A nanobody against the pyocin activator protein PrtN

The surface that this nanobody covers on PrtN, a pyocin activator protein from Rhodobacterales, is built mostly from helices and an adjoining loop. Leucines, an isoleucine and a tryptophan provide nonpolar surface, alongside histidines, charged side chains and exposed backbone.

Target sequence: MDTTELLLKHYGFRPYIPLAEAGSLWGHTEKTMKDKIDSGEIRLPYFTSDGKQKSVKLVRVANIATILDQRSAEADREFAKLWS

Starting nanobody: DVQLVESGGGLVQPGGSLRLSCAASGRTFSLSSMGWFRQAPGKAREFVVAIAVLEGTHDAVSLEGRFTISRDNAKNTVYLQINSLRPEDTAVYYCASSGPGSKGEADEEEGYAYWGQGTLVTVSS

In silico complex, binder last:
Amino acid sequence: MDTTELLLKHYGFRPYIPLAEAGSLWGHTEKTMKDKIDSGEIRLPYFTSDGKQKSVKLVRVANIATILDQRSAEADREFAKLWS
Amino acid sequence: DVQLVESGGGLVQPGGSLRLSCAASGRTFSLSSMGWFRQAPGKAREFVVAIAVLEGTHDAVSLEGRFTISRDNAKNTVYLQINSLRPEDTAVYYCASSGPGSKGEADEEEGYAYWGQGTLVTVSS
């Protein structure tokens, strides 16, 4: 099962989830997540289904999977350096 | 749907160390942020430490690094190492886990959906 499938299972097979819900992976509220995404600290794009500011902010589960995979790949490269 | 069971509490001497464990049941433990809280007699429950999936650990500022969280995803277990124990550390220690709908920061109770029953740590005077 790849990372996207694992995350989809975790989120009830929803390909898009509220930013507030995704924030628990970082230990952050929606507001903190938004602030860190807007500043560039967290590279997780969010959107609204209708483009309006007051609408629910959504993120793509596949983008969360990419972040997890990137963090894992970084760890693998550092491990390989130590043991090469 | 997630059950958390703390263990490892007991009576210890001042200056000693103790390691608490929290066993989690659930298929997505590796996708949950985990935290430790404590409640001393007659006081509100307070944040101790947390470990997030994507941002590492969150520590209570006032605890001077005496409390260290770690996790073992293969065993679905989170640990709390408590060093240099003091009488004021006497409390019931609670393990907590985030859920898909958690709405708080990692240092807030609202960040957690599931709670254990607690384990008592008593530091003798």

Every structure and every verdict on binding here comes from computation, not measurement. Residues are numbered sequentially along each chain, not by an antibody scheme. Each candidate carries mutations made in the template, the best binder so far, and is compared with it.

1. L31V/G99S shortens binder L31, which lies in CDR1 against target L6, L7 and H10, and adds a side chain at CDR3's G99, which grazes target S24. With both present, the binder's predicted hold stays about the same, and the template is kept. V31 meets the same partners and S99 still only brushes S24, suggesting that a smaller nonpolar residue can serve at 31.

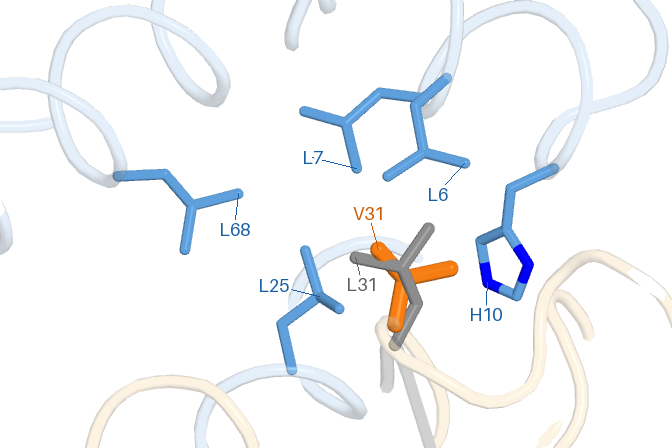
L31V beside target L6, L7, H10, L25 and L68, with the old side chain gray, the new one orange and target residues blue. The close-ups each come from a single predicted structure, whose polar contacts are dashed; the text follows the consensus of the predictions, so the two can differ.

2. L54D puts a carboxylate in CDR2, where the leucine packs against target L25, W26, I67 and L68 and hydrogen-bonds through its backbone to L25 and R71. The mutation is predicted to render the binder far less potent, and it is dropped. No reliable pose emerges, plausibly because burying a charge in this nonpolar patch is costly.

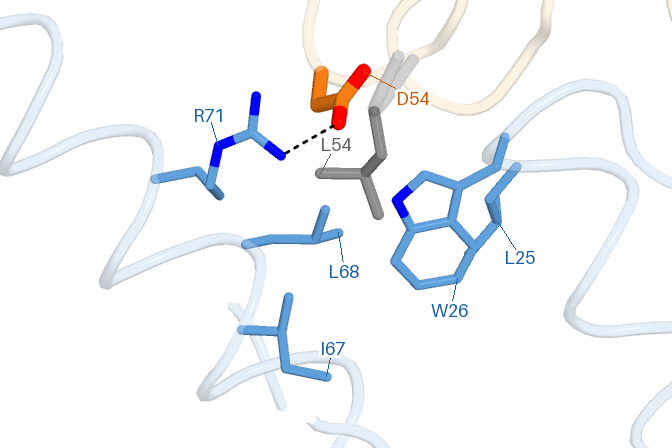
L54D with target L25, W26, I67, L68 and R71.

3. G104Y/E105T alters neighbors in CDR3. G104 skims target G27, H28 and T29, while E105 packs against and hydrogen-bonds to target H28, T29 and T32. The computed effect on binding is strongly unfavorable, and the template stands. The candidate cannot be placed with confidence, so contacts offer no explanation and neither mutation can be singled out.

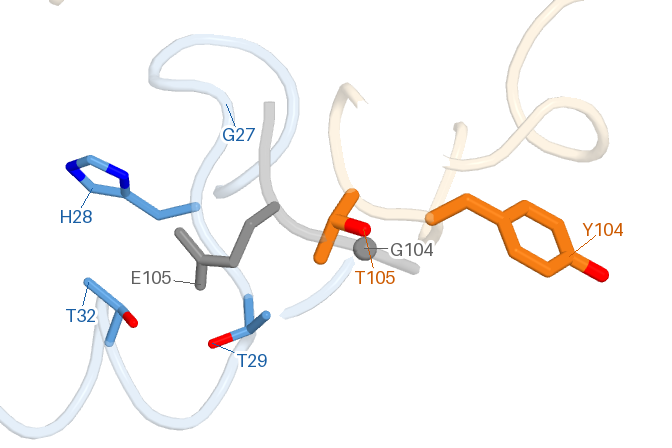
G104Y/E105T with target G27, H28, T29 and T32.

4. L54G removes the side chain that rests on target L25, W26, I67 and L68. The predicted effect is much weaker binding, so leucine stays. The model finds no dependable pose. Since glycine could in principle make the same backbone bonds, the leucine's nonpolar bulk appears to matter in its own right.

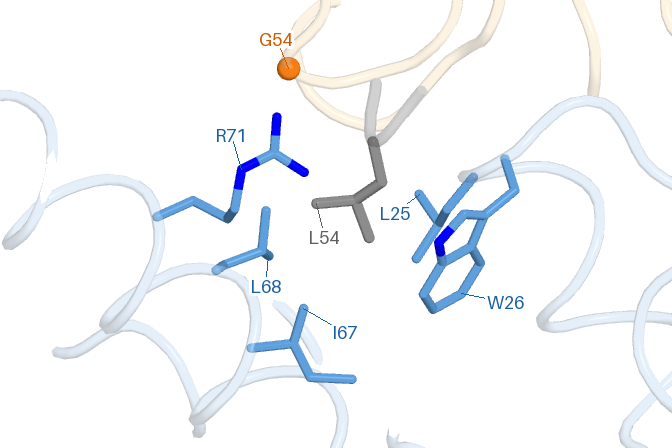
L54G laid onto the template's pose, with target L25, W26, I67, L68 and R71.

5. E105S trims the CDR3 glutamate that hydrogen-bonds to target H28, T29 and T32. It is expected to raise affinity, and this candidate becomes the template. S105 only grazes target G27, H28 and T29, but binder H58 now packs against G27 and binder S98 hydrogen-bonds to target S24. The smaller residue may let the binder settle in a way that outweighs the lost bonds.

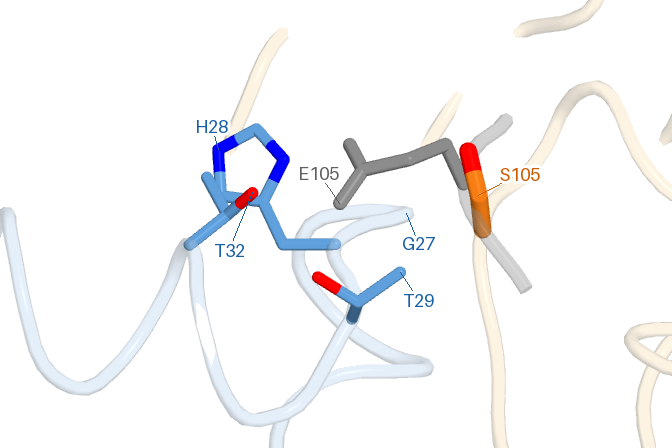
E105S with target G27, H28, T29 and T32.

6. L31M/G104N replaces the leucine lying on target L6, L7 and H10 and the glycine skimming target A20, G27, H28 and T29. Swapping in the pair leaves a far weaker binder in the model, and neither is kept. M31 loses L6, and N104 brushes only H28 and T29. Binder E55 stops packing against target H28, and binder S98 loses its bond to target S24. Poorer packing at 31 or a need for glycine at 104 could be responsible.

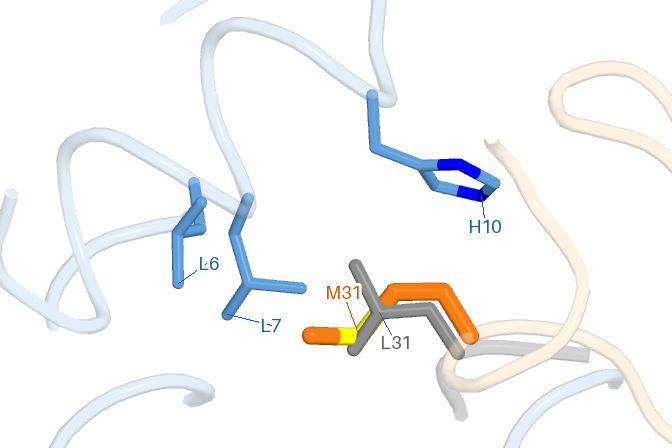
L31M with target L6, L7 and H10.

7. S98A/K103R changes the CDR3 serine bonded to target S24 and the lysine lying against target A20 and E21. Provided both are present, the predicted hold tightens, and both enter the template. A98 gives up the hydrogen bond, while R103 extends its packing to target P18. The backbones of binder L31 and S102 gain bonds to target H10 and S24 respectively, though binder H58 leaves target G27. Arginine's broader reach may help, but the credit cannot be divided.

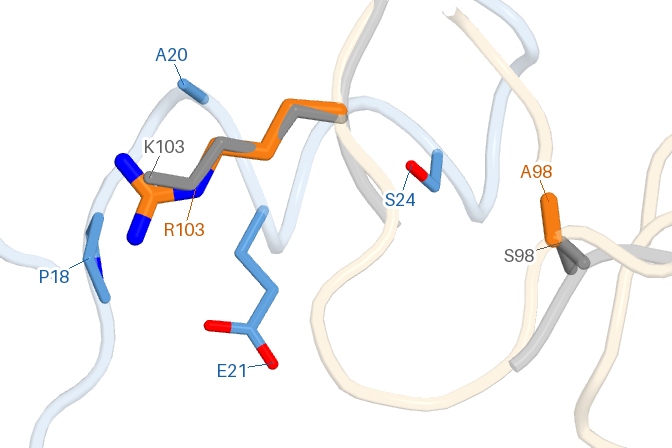
S98A/K103R with target P18, A20, E21 and S24.

8. L31R brings a positive charge to the position that contacts target L6, L7 and H10. It is predicted to make the binder far less potent and is discarded. No trustworthy pose results; a long, charged side chain probably suits the target's leucines poorly.

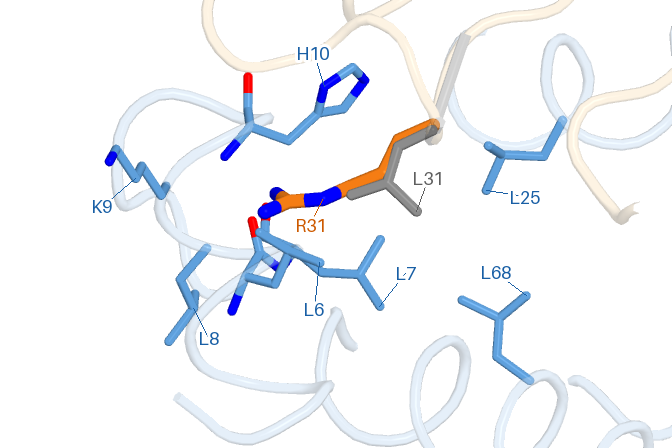
L31R laid onto the template's pose, with target residues including L6, L7, K9 and H10.

9. L31F substitutes an aromatic ring for the same leucine beside target L6, L7 and H10. Its computed effect on binding is favorable, and it joins the template. F31 keeps those partners and reaches target L68, although the backbone bond to H10 disappears. The ring seems to fill this nonpolar site more completely than leucine or valine does.

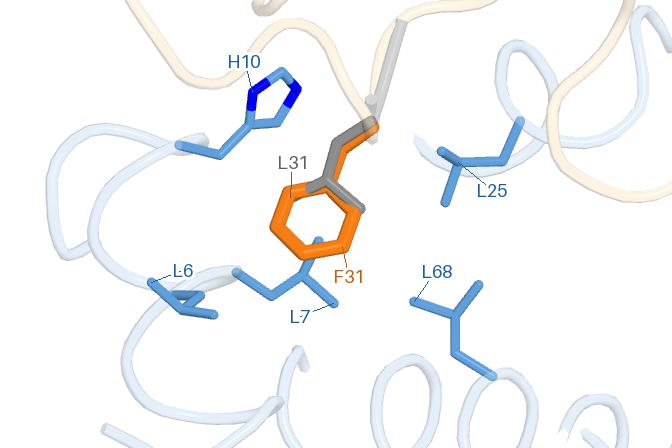
L31F with target L6, L7, H10, L25 and L68.

10. L54Y enlarges the CDR2 leucine, now seated against target L25, W26, I67, L68 and R71. The likely effect, as modelled, is weaker binding, and the template is unchanged. Y54 packs against target I64 and hydrogen-bonds to its backbone, but loses R71. Binder T28 loses a bond to target H10, and binder F31 and E55 lose packing against target L68 and H28 respectively. The ring apparently fits only at its neighbors' expense.

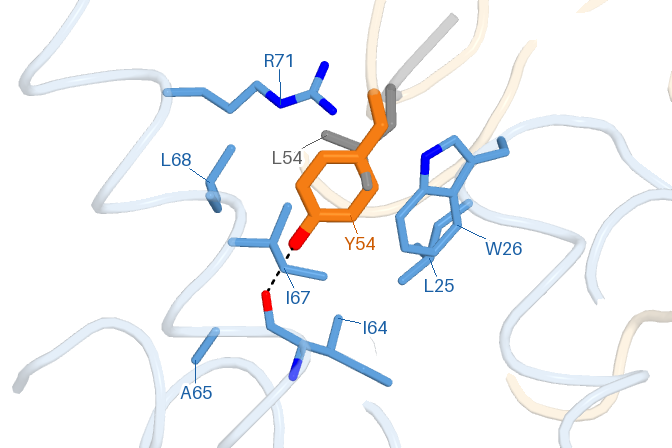
L54Y with target L25, W26, I64, I67, L68 and R71.

11. G104A/G111F gives side chains to two CDR3 glycines, G104 lightly touching target A20, S24 and G27 through T29, and G111 just reaching S24. The pair is expected to lower affinity and is set aside. F111 packs against S24 and G27, while A104 brushes only H28 and T29. Among other shifts, binder R103 gains a salt bridge to target E21, but binder T28 and G101 lose their bonds to target H10 and E21. Either mutation might distort the loop.

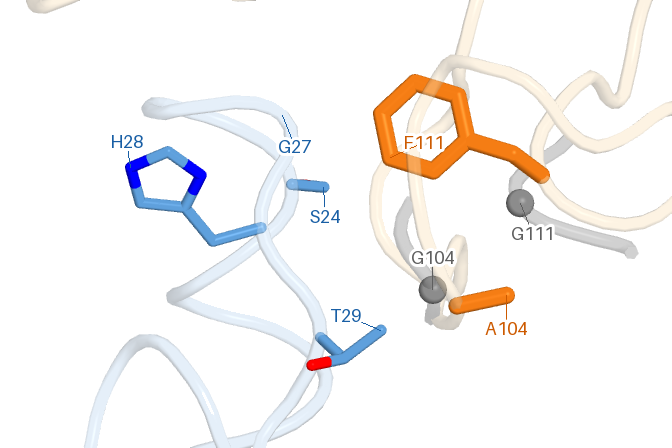
G104A/G111F with target S24, G27, H28 and T29.

12. V53D places an acid in CDR2, where valine packs against target L25 and pairs with it backbone to backbone. The swap is predicted to leave a much weaker binder, so valine remains. The model settles on no convincing pose. As at 54, a carboxylate probably gives up water with little in return.

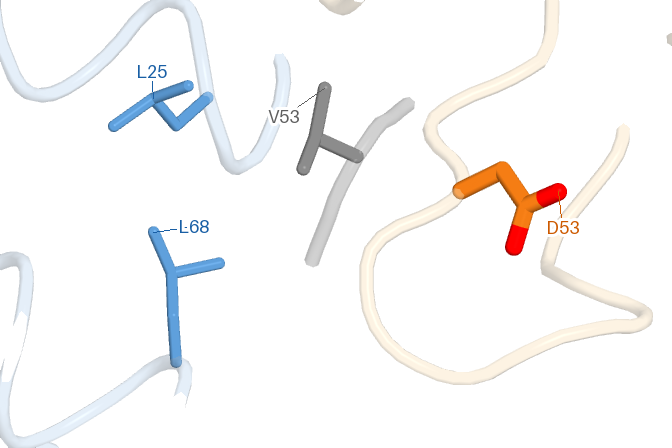
V53D laid onto the template's pose, with target L25 and L68.

13. R103M removes the charge from the side chain lying along target P18, A20 and E21. With methionine present, the computed hold is about unchanged, and the template keeps arginine. M103 packs against the same residues, though binder T28 and S102 lose their bonds to target H10 and S24. Length may count for more here than charge.

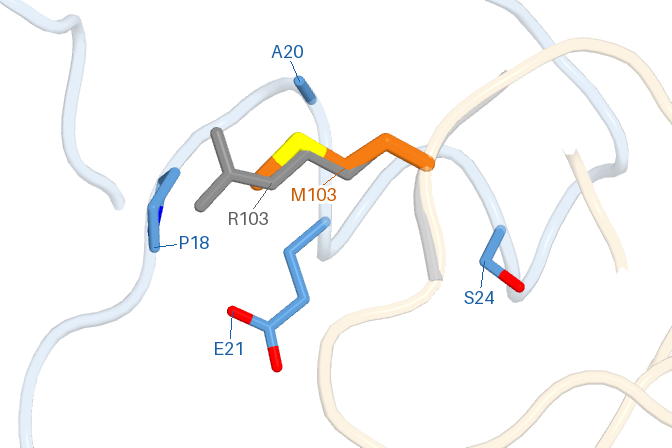
R103M with target P18, A20, E21 and S24.

14. G99P constrains CDR3 at a glycine that now just grazes target H10. It is predicted to render the binder far less potent and is not retained. P99 merely brushes target S24. Binder P100 gains packing against target Y11 and binder R103 a salt bridge to target E21, while binder T28, L54 and G101 each lose an interaction. These exchanges hardly explain so large a drop. Serine was tolerated here alongside L31V, so proline's restricted backbone is the suspect.

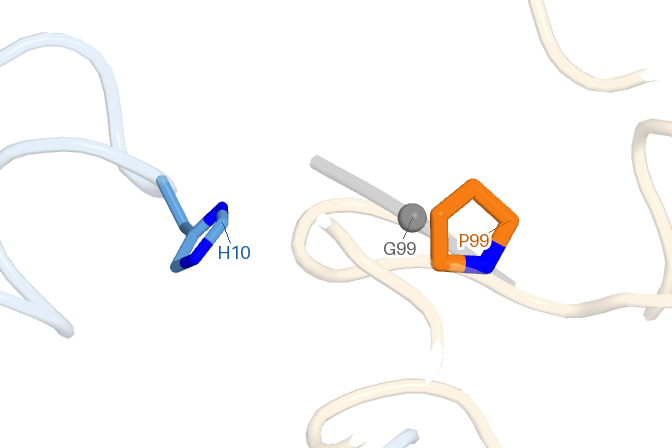
G99P with target H10.

15. G101H adds an imidazole to CDR3, where the glycine backbone hydrogen-bonds to target E21. The modelled effect on binding is favorable, making this candidate the template. H101 packs against E21 in place of that bond, and binder P100 gains packing against target Y11 and a backbone bond to target R14. This wider contact may outweigh the losses: the bonds from binder T28 and S102, and the packing of binder L54 against target R71.

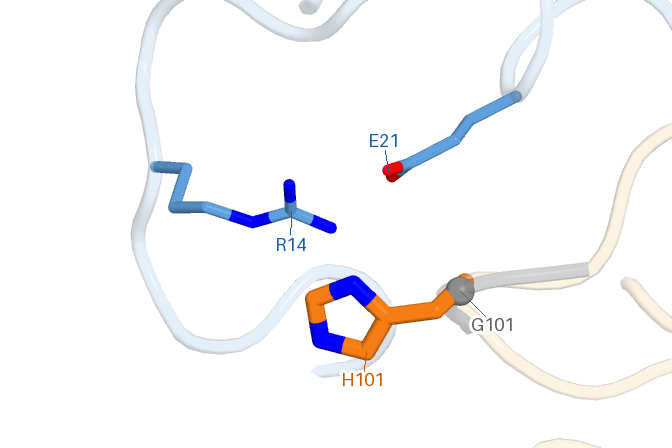
G101H with target R14 and E21.

16. E55D shortens a CDR2 acid that rests on target W26 and H28, forms a salt bridge with target K36 and lies near the like charge of target E41. Predicted binding is neither clearly stronger nor weaker, and glutamate stays. D55 retains only the W26 packing. Relief from repulsion by E41 may offset the lost salt bridge.

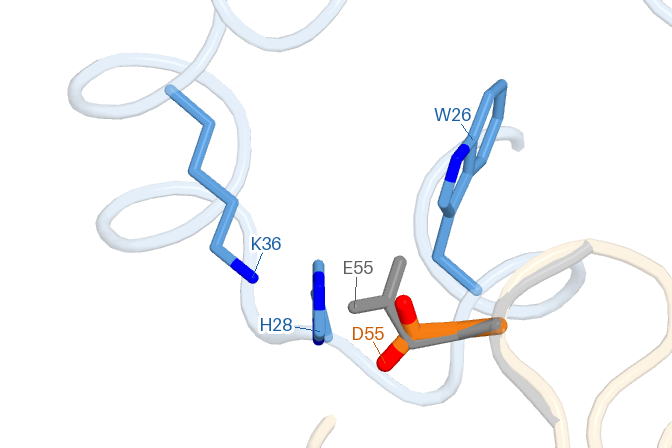
E55D with target W26, H28 and K36.

17. R103G deletes the side chain that now packs against target A20 and E21 and forms a salt bridge with the latter. It is expected to lower affinity, and arginine is kept. G103 scarcely reaches target A20, E21 and S24, and a new bond from binder R27 to target H10 does not compensate. Because methionine was tolerated earlier, lost packing is a likelier cause than lost charge.

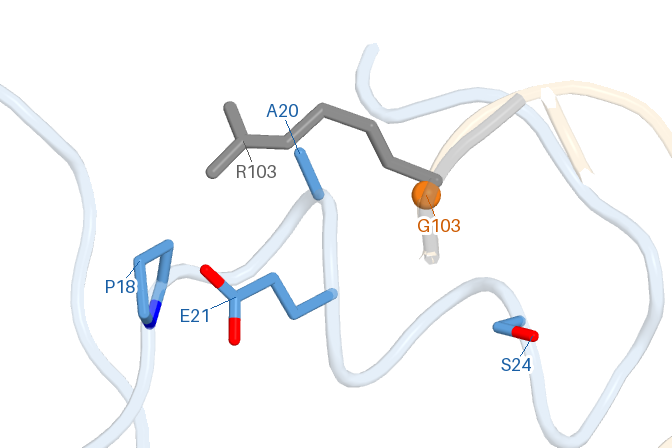
R103G with target P18, A20, E21 and S24.

The best design overall is candidate 15, which carries L31F/S98A/G101H/K103R/E105S. It is predicted to bind far better than the starting nanobody, and its interface is modelled with confidence.

Final sequence: DVQLVESGGGLVQPGGSLRLSCAASGRTFSFSSMGWFRQAPGKAREFVVAIAVLEGTHDAVSLEGRFTISRDNAKNTVYLQINSLRPEDTAVYYCASAGPHSRGSADEEEGYAYWGQGTLVTVSS

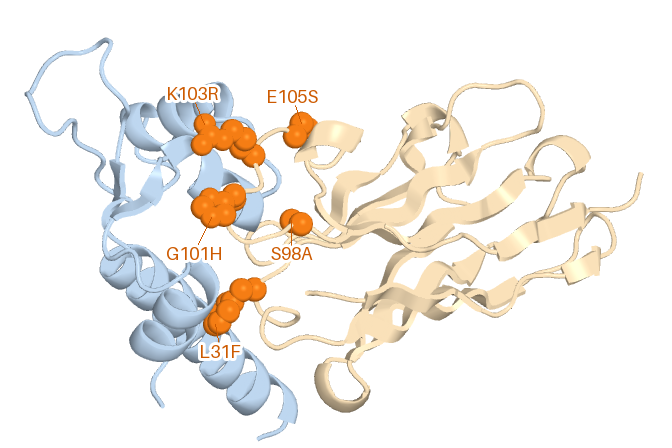
The whole final complex, with the target pale blue, the binder pale orange and the side chains that differ from the start as orange spheres.

The predictions favor a binder anchored by nonpolar side chains at 31, 53 and 54. Phenylalanine does best at 31, spanning target L6, L7, H10 and L68. Binder V53 and L54 pair with the backbone of target L25, and leucine fits the patch around target W26, I67 and L68 better than glycine or tyrosine. Every charge tried at these positions is strongly disfavored, whereas binder position 55 accepts either acid.

In CDR3, the predictions favor histidine at 101 and a long side chain, arginine or methionine, at 103, both lying against target E21. They also prefer serine to glutamate at 105, despite the hydrogen bonds given up, while alanine at 98 is supported only together with K103R. They argue against proline at 99 and glycine at 103. Keeping binder G104 and G111 is prudent, since every candidate that replaces either has weaker predicted binding, although neither is tested alone.